The target was the CGCGG-family RSAM target protein, or possibly one domain of it.

Target sequence: MTSAHDHADENAEPVADDVHENSWSANLELPEHADDRDLLVEEAITAVERTASGYHVNLVTHEAHGHPSDSLYDELEAAFEDVEYEHVDQCGCGGHVVRVQV

Starting nanobody, numbered sequentially along the chain: QVQLVESGGALVQPGGSLRLSCAASGFISEVALMRWYRQAPGKEREWVAGMLRSSGSTSYEDSVKGRFTISRDDARNTVYLQMNSLKPEDTAVYYCNVLYKGSYWGQGTQVTVSS

The predicted pose of the binder on its target:
């Protein structure tokens, strides 16, 4: 079994207005995220909104904000009904990868 | 379920001010994210302002920064948009949106800025 941990974050994209009709990775470890946890949370929520039903988004978070279970999971559960997510990796940069099924 | 009702839209002159209200039937103290959008004639709906409930952090689209302020009153279950220095290009239907176990929208309130 190849580890799911090995490949998602290098293709991560900035969060934008486009709806993804495919599974993708959202880059939440940019410099602006390091200094602004609230921006990271808002863009995580937006990334889930910009993912079409039946696909997933990997949220690639910045190491500066620790483990996603500290607060990000609560934010996702407050925003979305029955959201399904899992921690799938910690990248070499120290950030965490959370896969959200839409 | 959360029901949202916007009010406060009006016809105003350029440079004027309005405050929009978004009354919620549910408790906004539990929502994740509160937002205002607008849709001008012939254009797509666009994001205007947002507030993250957990921290109270606010964010704004560039064209409204310094002129518009999003706020909330948890006791009244109401989200507000204070709009100052209004311009003709702010003319639109303004929509309230909240994320709480799903996305909920109000019916919109018309703002018209014209001399």
């Amino acid at each position: 079994m190849t580890s799911a941990h090995d490949h998602a974050d290098e293709n991560a994209e900035p969060v934008a207005d486009d709806v993804h009709e495919n599974s993708w990775s959202a880059n939440l470890e940019l410099p602006e995220h390091a200094d602004d946890r609230d921006l990271l949370v808002e863009e995580a929520i937006t990334a889930v909104e910009r993912t079409a039903s039946g696909y997933h988004v990997n949220l690639v978070t910045h190491e500066a904000h620790g483990h996603p279970s500290d607060s990000l999971y609560d934010e996702l559960e407050a925003a979305f009904e029955d959201v399904e997510y899992e921690h799938v990796d910690q990248c070499g940069c120290g950030g965490h990868v959370v896969r959200v099924q839409v | 379920q959360v029901q949202l009702v916007e009010s406060g839209g009006a016809l105003v002159q350029p440079g004027g001010s309005l405050r929009l209200s978004c009354a919620a039937s549910g408790f906004i103290s539990e929502v994740a994210l509160m937002r205002w959008y607008r849709q001008a004639p012939g254009k797509e709906r666009e994001w205007v302002a947002g507030m993250l409930r957990s921290s109270g952090s606010t964010s704004y689209e560039d064209s409204v920064k310094g002129r518009f302020t999003i706020s909330r009153d948890d006791a009244r279950n109401t989200v507000y948009l204070q709009m100052n220095s209004l311009k003709p290009e702010d003319t639109a239907v303004y929509y309230c949106n909240v994320l709480y176990k799903g996305s909920y929208w109000g019916q919109g309130t018309q703002v018209t800025v014209s001399s």

All structures and binding effects were predictions from modelled interfaces, not measurements.

## Mutant 1

Carrying p.Ser55Leu/p.Lys101Ser, the modelled complex appeared far less stable than the starting design. Binder Ser55, in CDR2, had hydrogen-bonded to target Asp38. Lys101, in CDR3, had lain against target Glu77 and Glu81 and hydrogen-bonded to the backbone of Glu77, Ala78 and Ala79. The mutant could not be placed reliably, and neither change could be blamed alone. The starting sequence remained the working design.

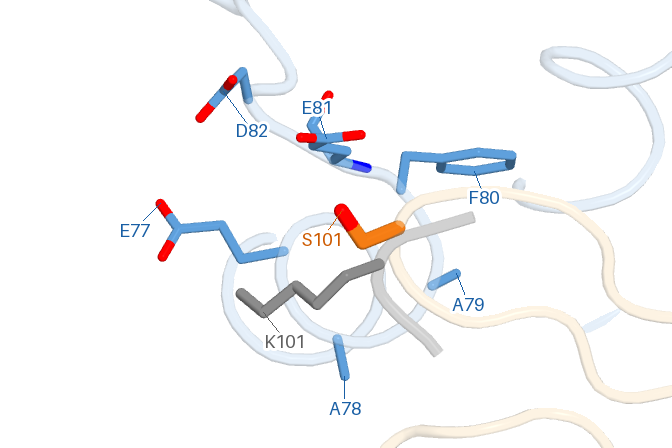
The p.Lys101Ser change, overlaid on the earlier pose near target Glu77 to Asp82, with the old side chain gray, the new one orange and target residues blue. Only one of the repeated predictions is pictured each time, with dashes for its possible hydrogen bonds; the description keeps to bonds found in a majority of the models.

## Mutant 2

The pair p.Leu33Arg/p.Ser55Leu left the nanobody a weaker predicted binder. In CDR1, Leu33 had rested against target Glu42, whereas Arg33 formed salt bridges with Glu42 and Glu49. Leu55 gave up the hydrogen bond to target Asp38 and only grazed it. Binder Arg53 gained a salt bridge to target Glu75, and Ser54 a hydrogen bond to target Arg37, but binder Arg35 and Leu99 both lost Glu49. The new charge pairs apparently did not repay the losses, and the pair was dropped.

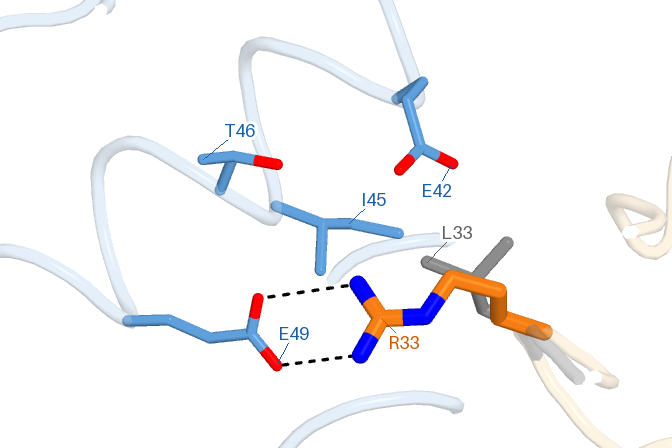
The p.Leu33Arg change beside target Glu42, Ile45, Thr46 and Glu49.

## Mutant 3

Engineered into CDR3, p.Tyr100Ile/p.Gly102Leu greatly loosened predicted binding. Binder Tyr100 had only brushed target Ala78 and Ala79, while Gly102 had made a backbone hydrogen bond with Ala79. No dependable binding arrangement emerged. A side chain at 102 may have hindered that close backbone approach, although the change at 100 could also have contributed. Neither was kept.

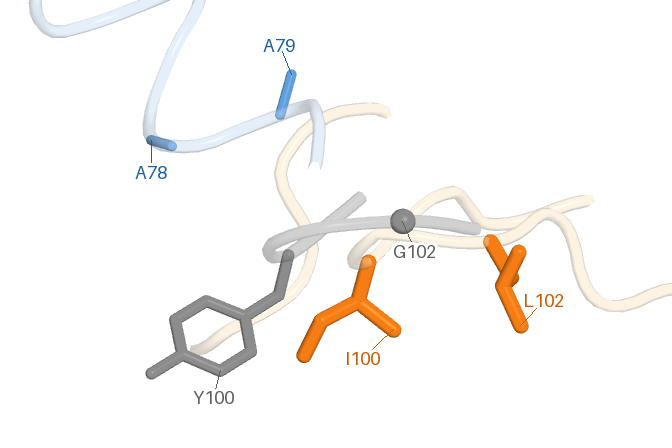
The p.Tyr100Ile/p.Gly102Leu changes near target Ala78 and Ala79.

## Mutant 4

Introducing p.Leu33Tyr raised predicted binding. Binder Leu33 had contacted target Glu42, and the tyrosine kept that contact while reaching Ile45 as well. Its broad ring probably covered more of this partly nonpolar helix face, outweighing the lost contact between binder Leu99 and target Glu49. This mutant became the working design.

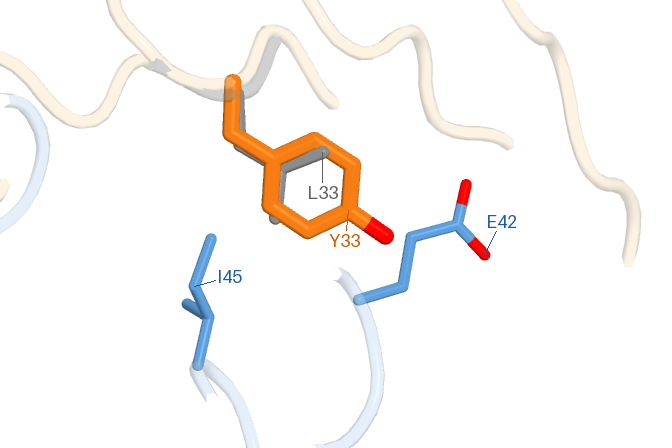
The p.Leu33Tyr change beside target Glu42 and Ile45.

## Mutant 5

Given p.Tyr33Pro/p.Ser55Arg, the mutant was expected to fall far short of the working design in binding. The changes removed the binder's ring from target Glu42 and Ile45 and its hydroxyl from target Asp38, and the modelled placement became uncertain. Proline offers little reach and constrains the backbone, but its effect could not be separated from the arginine's. Both were discarded.

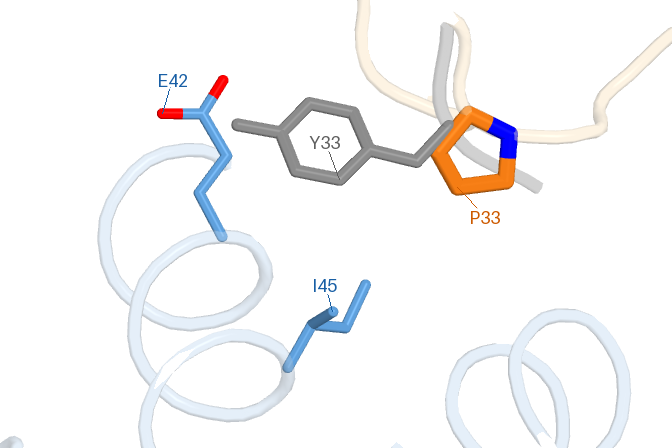
The p.Tyr33Pro change, overlaid on the earlier pose near target Glu42 and Ile45.

## Mutant 6

With p.Ser55Tyr/p.Gly102Thr, the predicted complex appeared much less stable than the working design. Binder Tyr55 traded the hydrogen bond with target Asp38 for one with Ser71 and leaned against Arg37 and Asp38. Thr102 lost the backbone bond to target Ala79. Binder Lys101 moved from target Glu77 to Glu81, and Tyr33 lost Ile45. The larger residues seemed to have unsettled the original fit, and neither was retained.

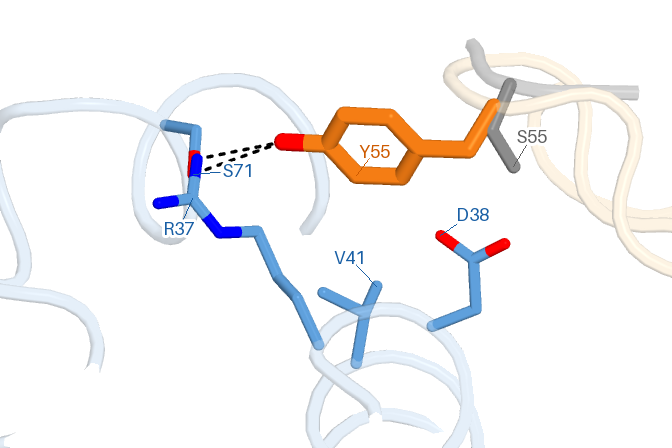
The p.Ser55Tyr change among target Arg37, Asp38, Val41 and Ser71.

## Mutant 7

The change p.Lys101His made the nanobody a much weaker predicted binder. Binder Lys101 had lain along target Glu77 and bonded to the backbone from Glu77 to Ala79; with histidine, no convincing complex was found. Lysine's flexible, positive side chain probably suited this acidic helix end better than a shorter, mostly neutral ring. Lys101 stayed.

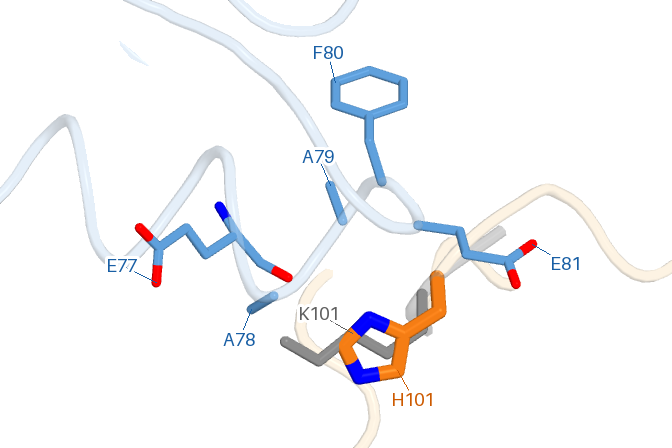
The p.Lys101His change, overlaid on the earlier pose near target Glu77 to Glu81.

## Mutant 8

Placed in CDR2, p.Ser57Arg preserved predicted binding at about the same level. Binder Ser57 had touched and hydrogen-bonded to target Asp38. Arg57 instead formed salt bridges with Asp36 and Glu42 and lay across Asp38, Leu39 and Glu42. The lost hydrogen bond and the cost of desolvating and ordering a long charged side chain may have cancelled those gains. The working design kept serine.

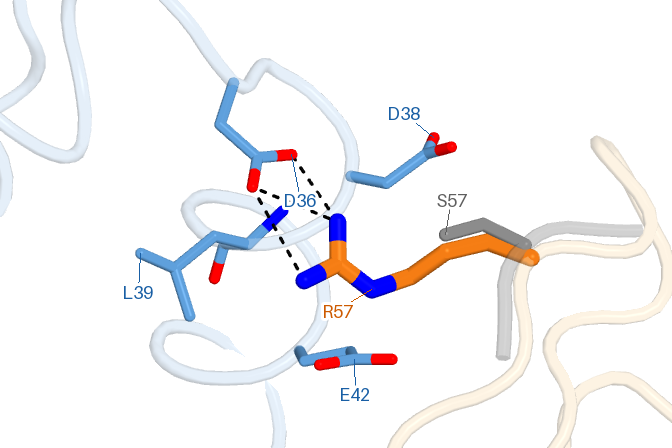
The p.Ser57Arg change near target Asp36, Asp38, Leu39 and Glu42.

## Mutant 9

Introducing p.Ser54Lys/p.Ser55Lys sharply lowered predicted binding. Binder Ser54 and Ser55 had hydrogen-bonded to target Glu75 and Asp38, respectively. The nanobody shifted on the target, leaving Lys54 in marginal contact with Asp74 and Glu75 and Lys55 without a consistent partner. Despite their complementary charge, the lysines were probably too long to replace those short-range bonds. The serines were retained.

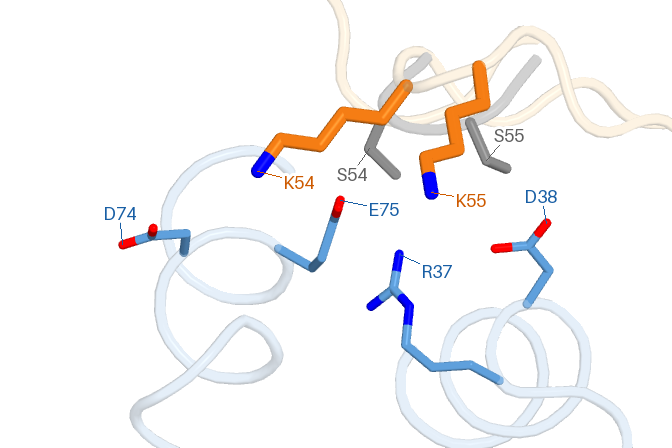
The p.Ser54Lys/p.Ser55Lys changes near target Arg37, Asp38, Asp74 and Glu75.

## Mutant 10

With p.Leu52Gln/p.Tyr100Ser, binding was expected to fall well below that of the working design. Binder Leu52, in CDR2, had nestled against target Asp38, Val41 and Glu42, whereas Tyr100 made only glancing contact with Ala78 and Ala79. The mutant had no trustworthy pose. A polar amide may have suited Val41 poorly, but losing the tyrosine could also have disturbed CDR3. Both changes were set aside.

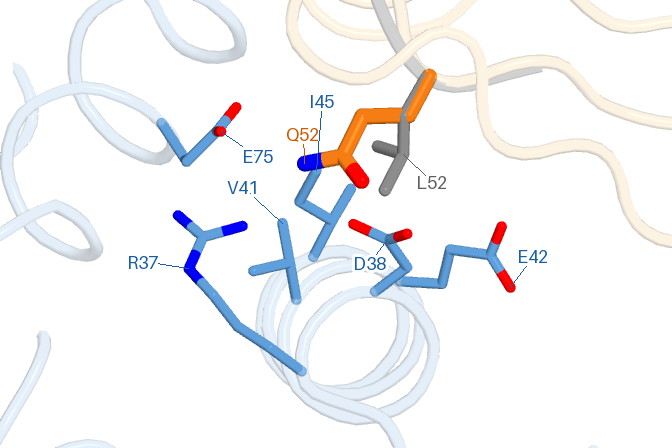
The p.Leu52Gln change, overlaid on the earlier pose near target Asp38, Val41, Glu42 and Ile45.

## Mutant 11

Carrying p.Ser55Arg alone, the modelled complex appeared far less stable than the working design. Binder Ser55 had hydrogen-bonded to target Asp38, and with arginine the nanobody's position was poorly defined. This change was therefore enough to cause a large loss without the proline of mutant 5. Together with the leucine, tyrosine and lysine mutants, it suggested that the site preferred a small hydrogen-bonding residue. Ser55 remained.

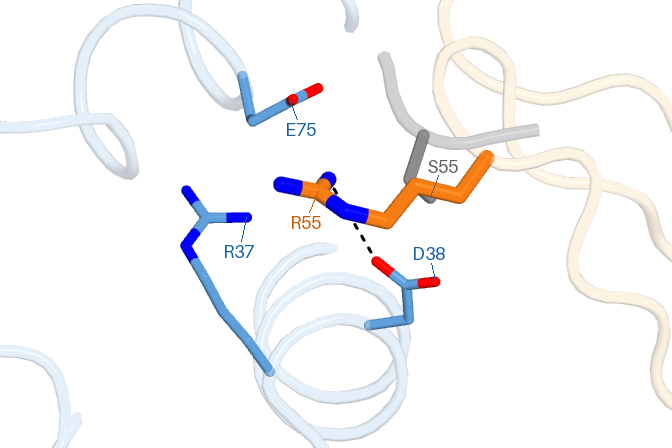
The p.Ser55Arg change near target Arg37, Asp38 and Glu75.

## Mutant 12

The change p.Leu52Lys left a far weaker predicted binder. Binder Leu52 had fitted against target Asp38, Val41 and Glu42, but the lysine mutant yielded no reliable complex. Although acids flanked the site, the leucine probably relied on nonpolar contact with Val41 and the acids' carbon stems, which a charged residue would supply poorly. The change was not kept.

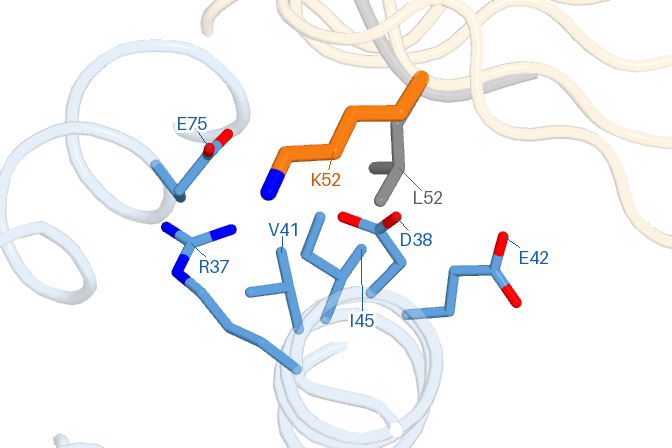
The p.Leu52Lys change, overlaid on the earlier pose near target Asp38, Val41, Glu42 and Ile45.

## Mutant 13

Engineered into the working design, p.Lys101Gly severely loosened predicted binding, and no credible pose remained. Glycine could in principle still make the binder's backbone bonds to target Ala78 and Ala79, but it had no side chain to lay along Glu77. As with histidine, the result suggested that the lysine side chain helped hold CDR3 in place, and it was retained.

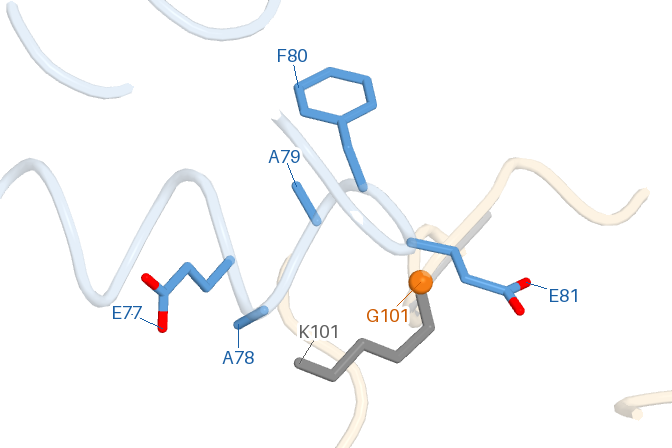
The p.Lys101Gly change near target Glu77 to Glu81.

## Mutant 14

Introducing p.Leu52Ile lowered predicted binding greatly. Binder Ile52 still met target Asp38 and Val41 but lost Glu42, which gained a hydrogen bond from binder Tyr33. These modest differences did not explain so large a drop. Isoleucine branches closer to the backbone, so leucine's shape may have mattered as well as its hydrophobicity. Leu52 stayed.

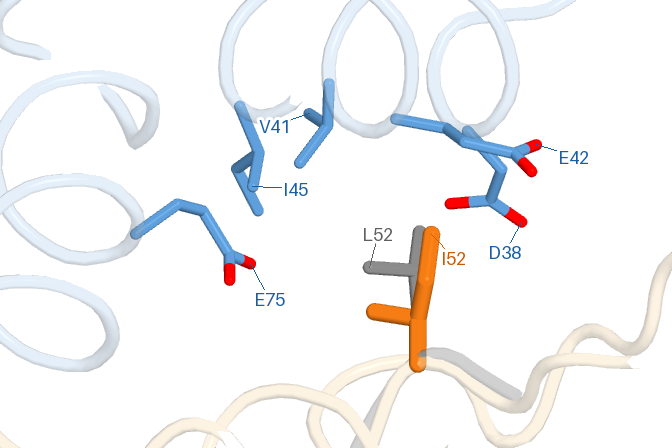
The p.Leu52Ile change beside target Asp38, Val41, Glu42 and Ile45.

## Mutant 15

Given p.Gly102Tyr, the nanobody was expected to bind far less well than the working design. Binder Tyr102 rested on target Glu81 but lacked glycine's backbone bond to Ala79. As in mutant 6, binder Lys101 moved from target Glu77 to Glu81 and Tyr33 lost Ile45. The recurring pattern suggested that a side chain at 102 pushed CDR3 out of register. Glycine was kept.

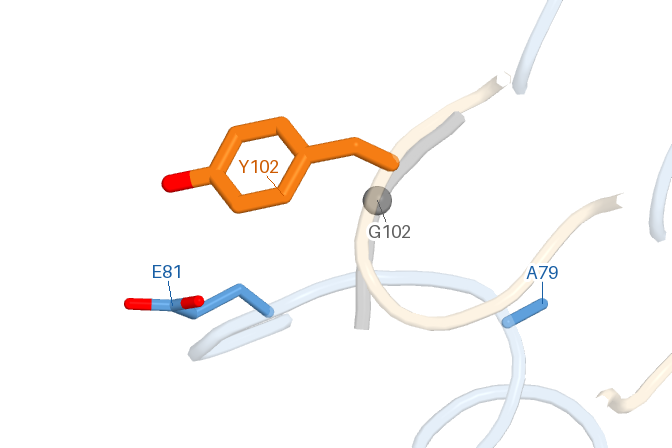
The p.Gly102Tyr change near target Ala79 and Glu81.

## Mutant 16

With p.Arg53Ser/p.Ser59Phe in CDR2, the predicted complex appeared more stable than the working design. Binder position 53 had no lasting target contact before or after. Ser59 had hydrogen-bonded to target Glu42, whereas Phe59 spread across Asp38, Leu39 and Glu42. Binder Tyr33 gained a hydrogen bond to Glu42 but lost Ile45, and Leu52 lost Glu42. Covering target Leu39 with a ring was a plausible benefit, though this mutant alone could not apportion credit. Both changes entered the working design.

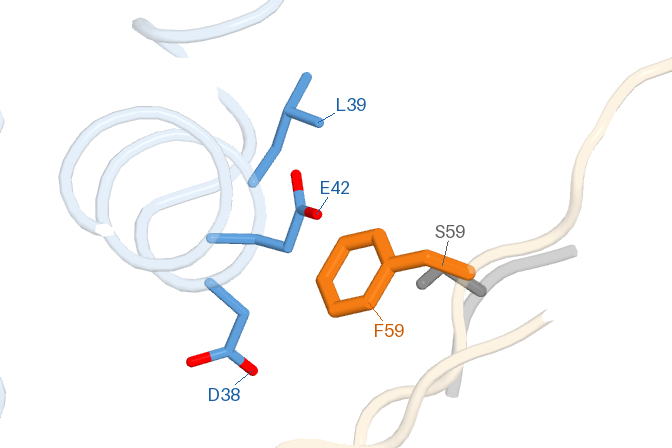
The p.Ser59Phe change beside target Asp38, Leu39 and Glu42.

## Mutant 17

The reversion p.Phe59Ser left a weaker predicted binder. Binder Ser59 regained its hydrogen bond to target Glu42 but gave up the ring's contacts with Asp38 and Leu39. Binder Tyr33 returned to target Ile45 and lost its hydrogen bond to Glu42, while Leu52 touched Glu42 again. Because Ser53 was present on both sides of the comparison, this isolated a benefit from Phe59, which was kept.

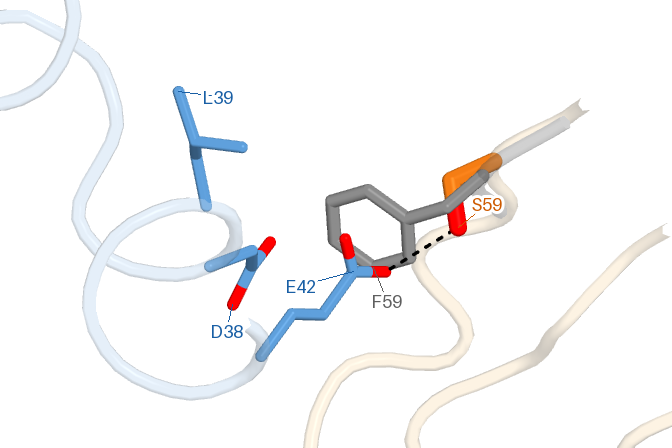
The p.Phe59Ser change beside target Asp38, Leu39 and Glu42.

## Final design and target preferences

The best design was mutant 16, carrying p.Leu33Tyr/p.Arg53Ser/p.Ser59Phe. It was predicted to bind far better than the starting nanobody, with a confidently modelled interface.

Final sequence: QVQLVESGGALVQPGGSLRLSCAASGFISEVAYMRWYRQAPGKEREWVAGMLSSSGSTFYEDSVKGRFTISRDDARNTVYLQMNSLKPEDTAVYYCNVLYKGSYWGQGTQVTVSS

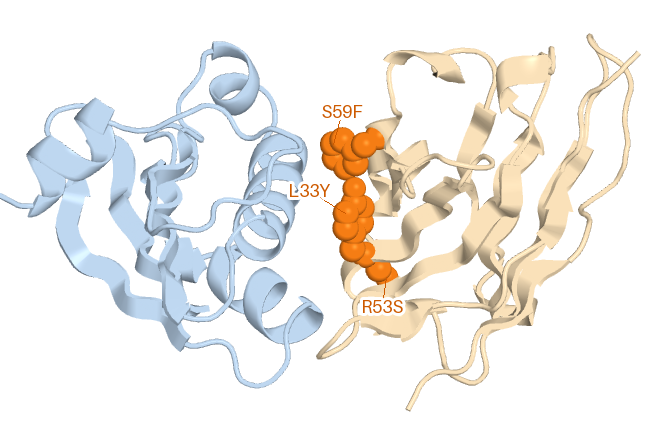
The final complex, with the target pale blue, the binder pale orange and side chains that differ from the start shown as orange spheres.

Along the target helix bearing Asp38, Leu39, Val41 and Glu42, the predictions favored aromatic rings at binder positions 33 and 59 and leucine specifically at 52. They favored a small hydrogen-bonding residue at 55, where serine met target Asp38. Binder Ser54 bonded to target Glu75 and Arg35 paired with target Glu49, although neither was tested alone. Position 57 accepted serine or arginine, and Ser53 had no demonstrated benefit of its own.

At target Glu77 to Ala79, the predictions favored close backbone pairing with lysine at binder position 101 and glycine at 102, while binder Ala32 and Leu99 lay against the target's alanine patch. They disfavored bulk at 55 or 102, shorter residues at 101, and polar or differently branched replacements at 52. Although the target surface was acidic, no mutant that introduced arginine or lysine improved predicted binding. The gains came with added aromatic contact that left the serine and backbone hydrogen bonds around Asp38, Glu75 and Ala79 intact.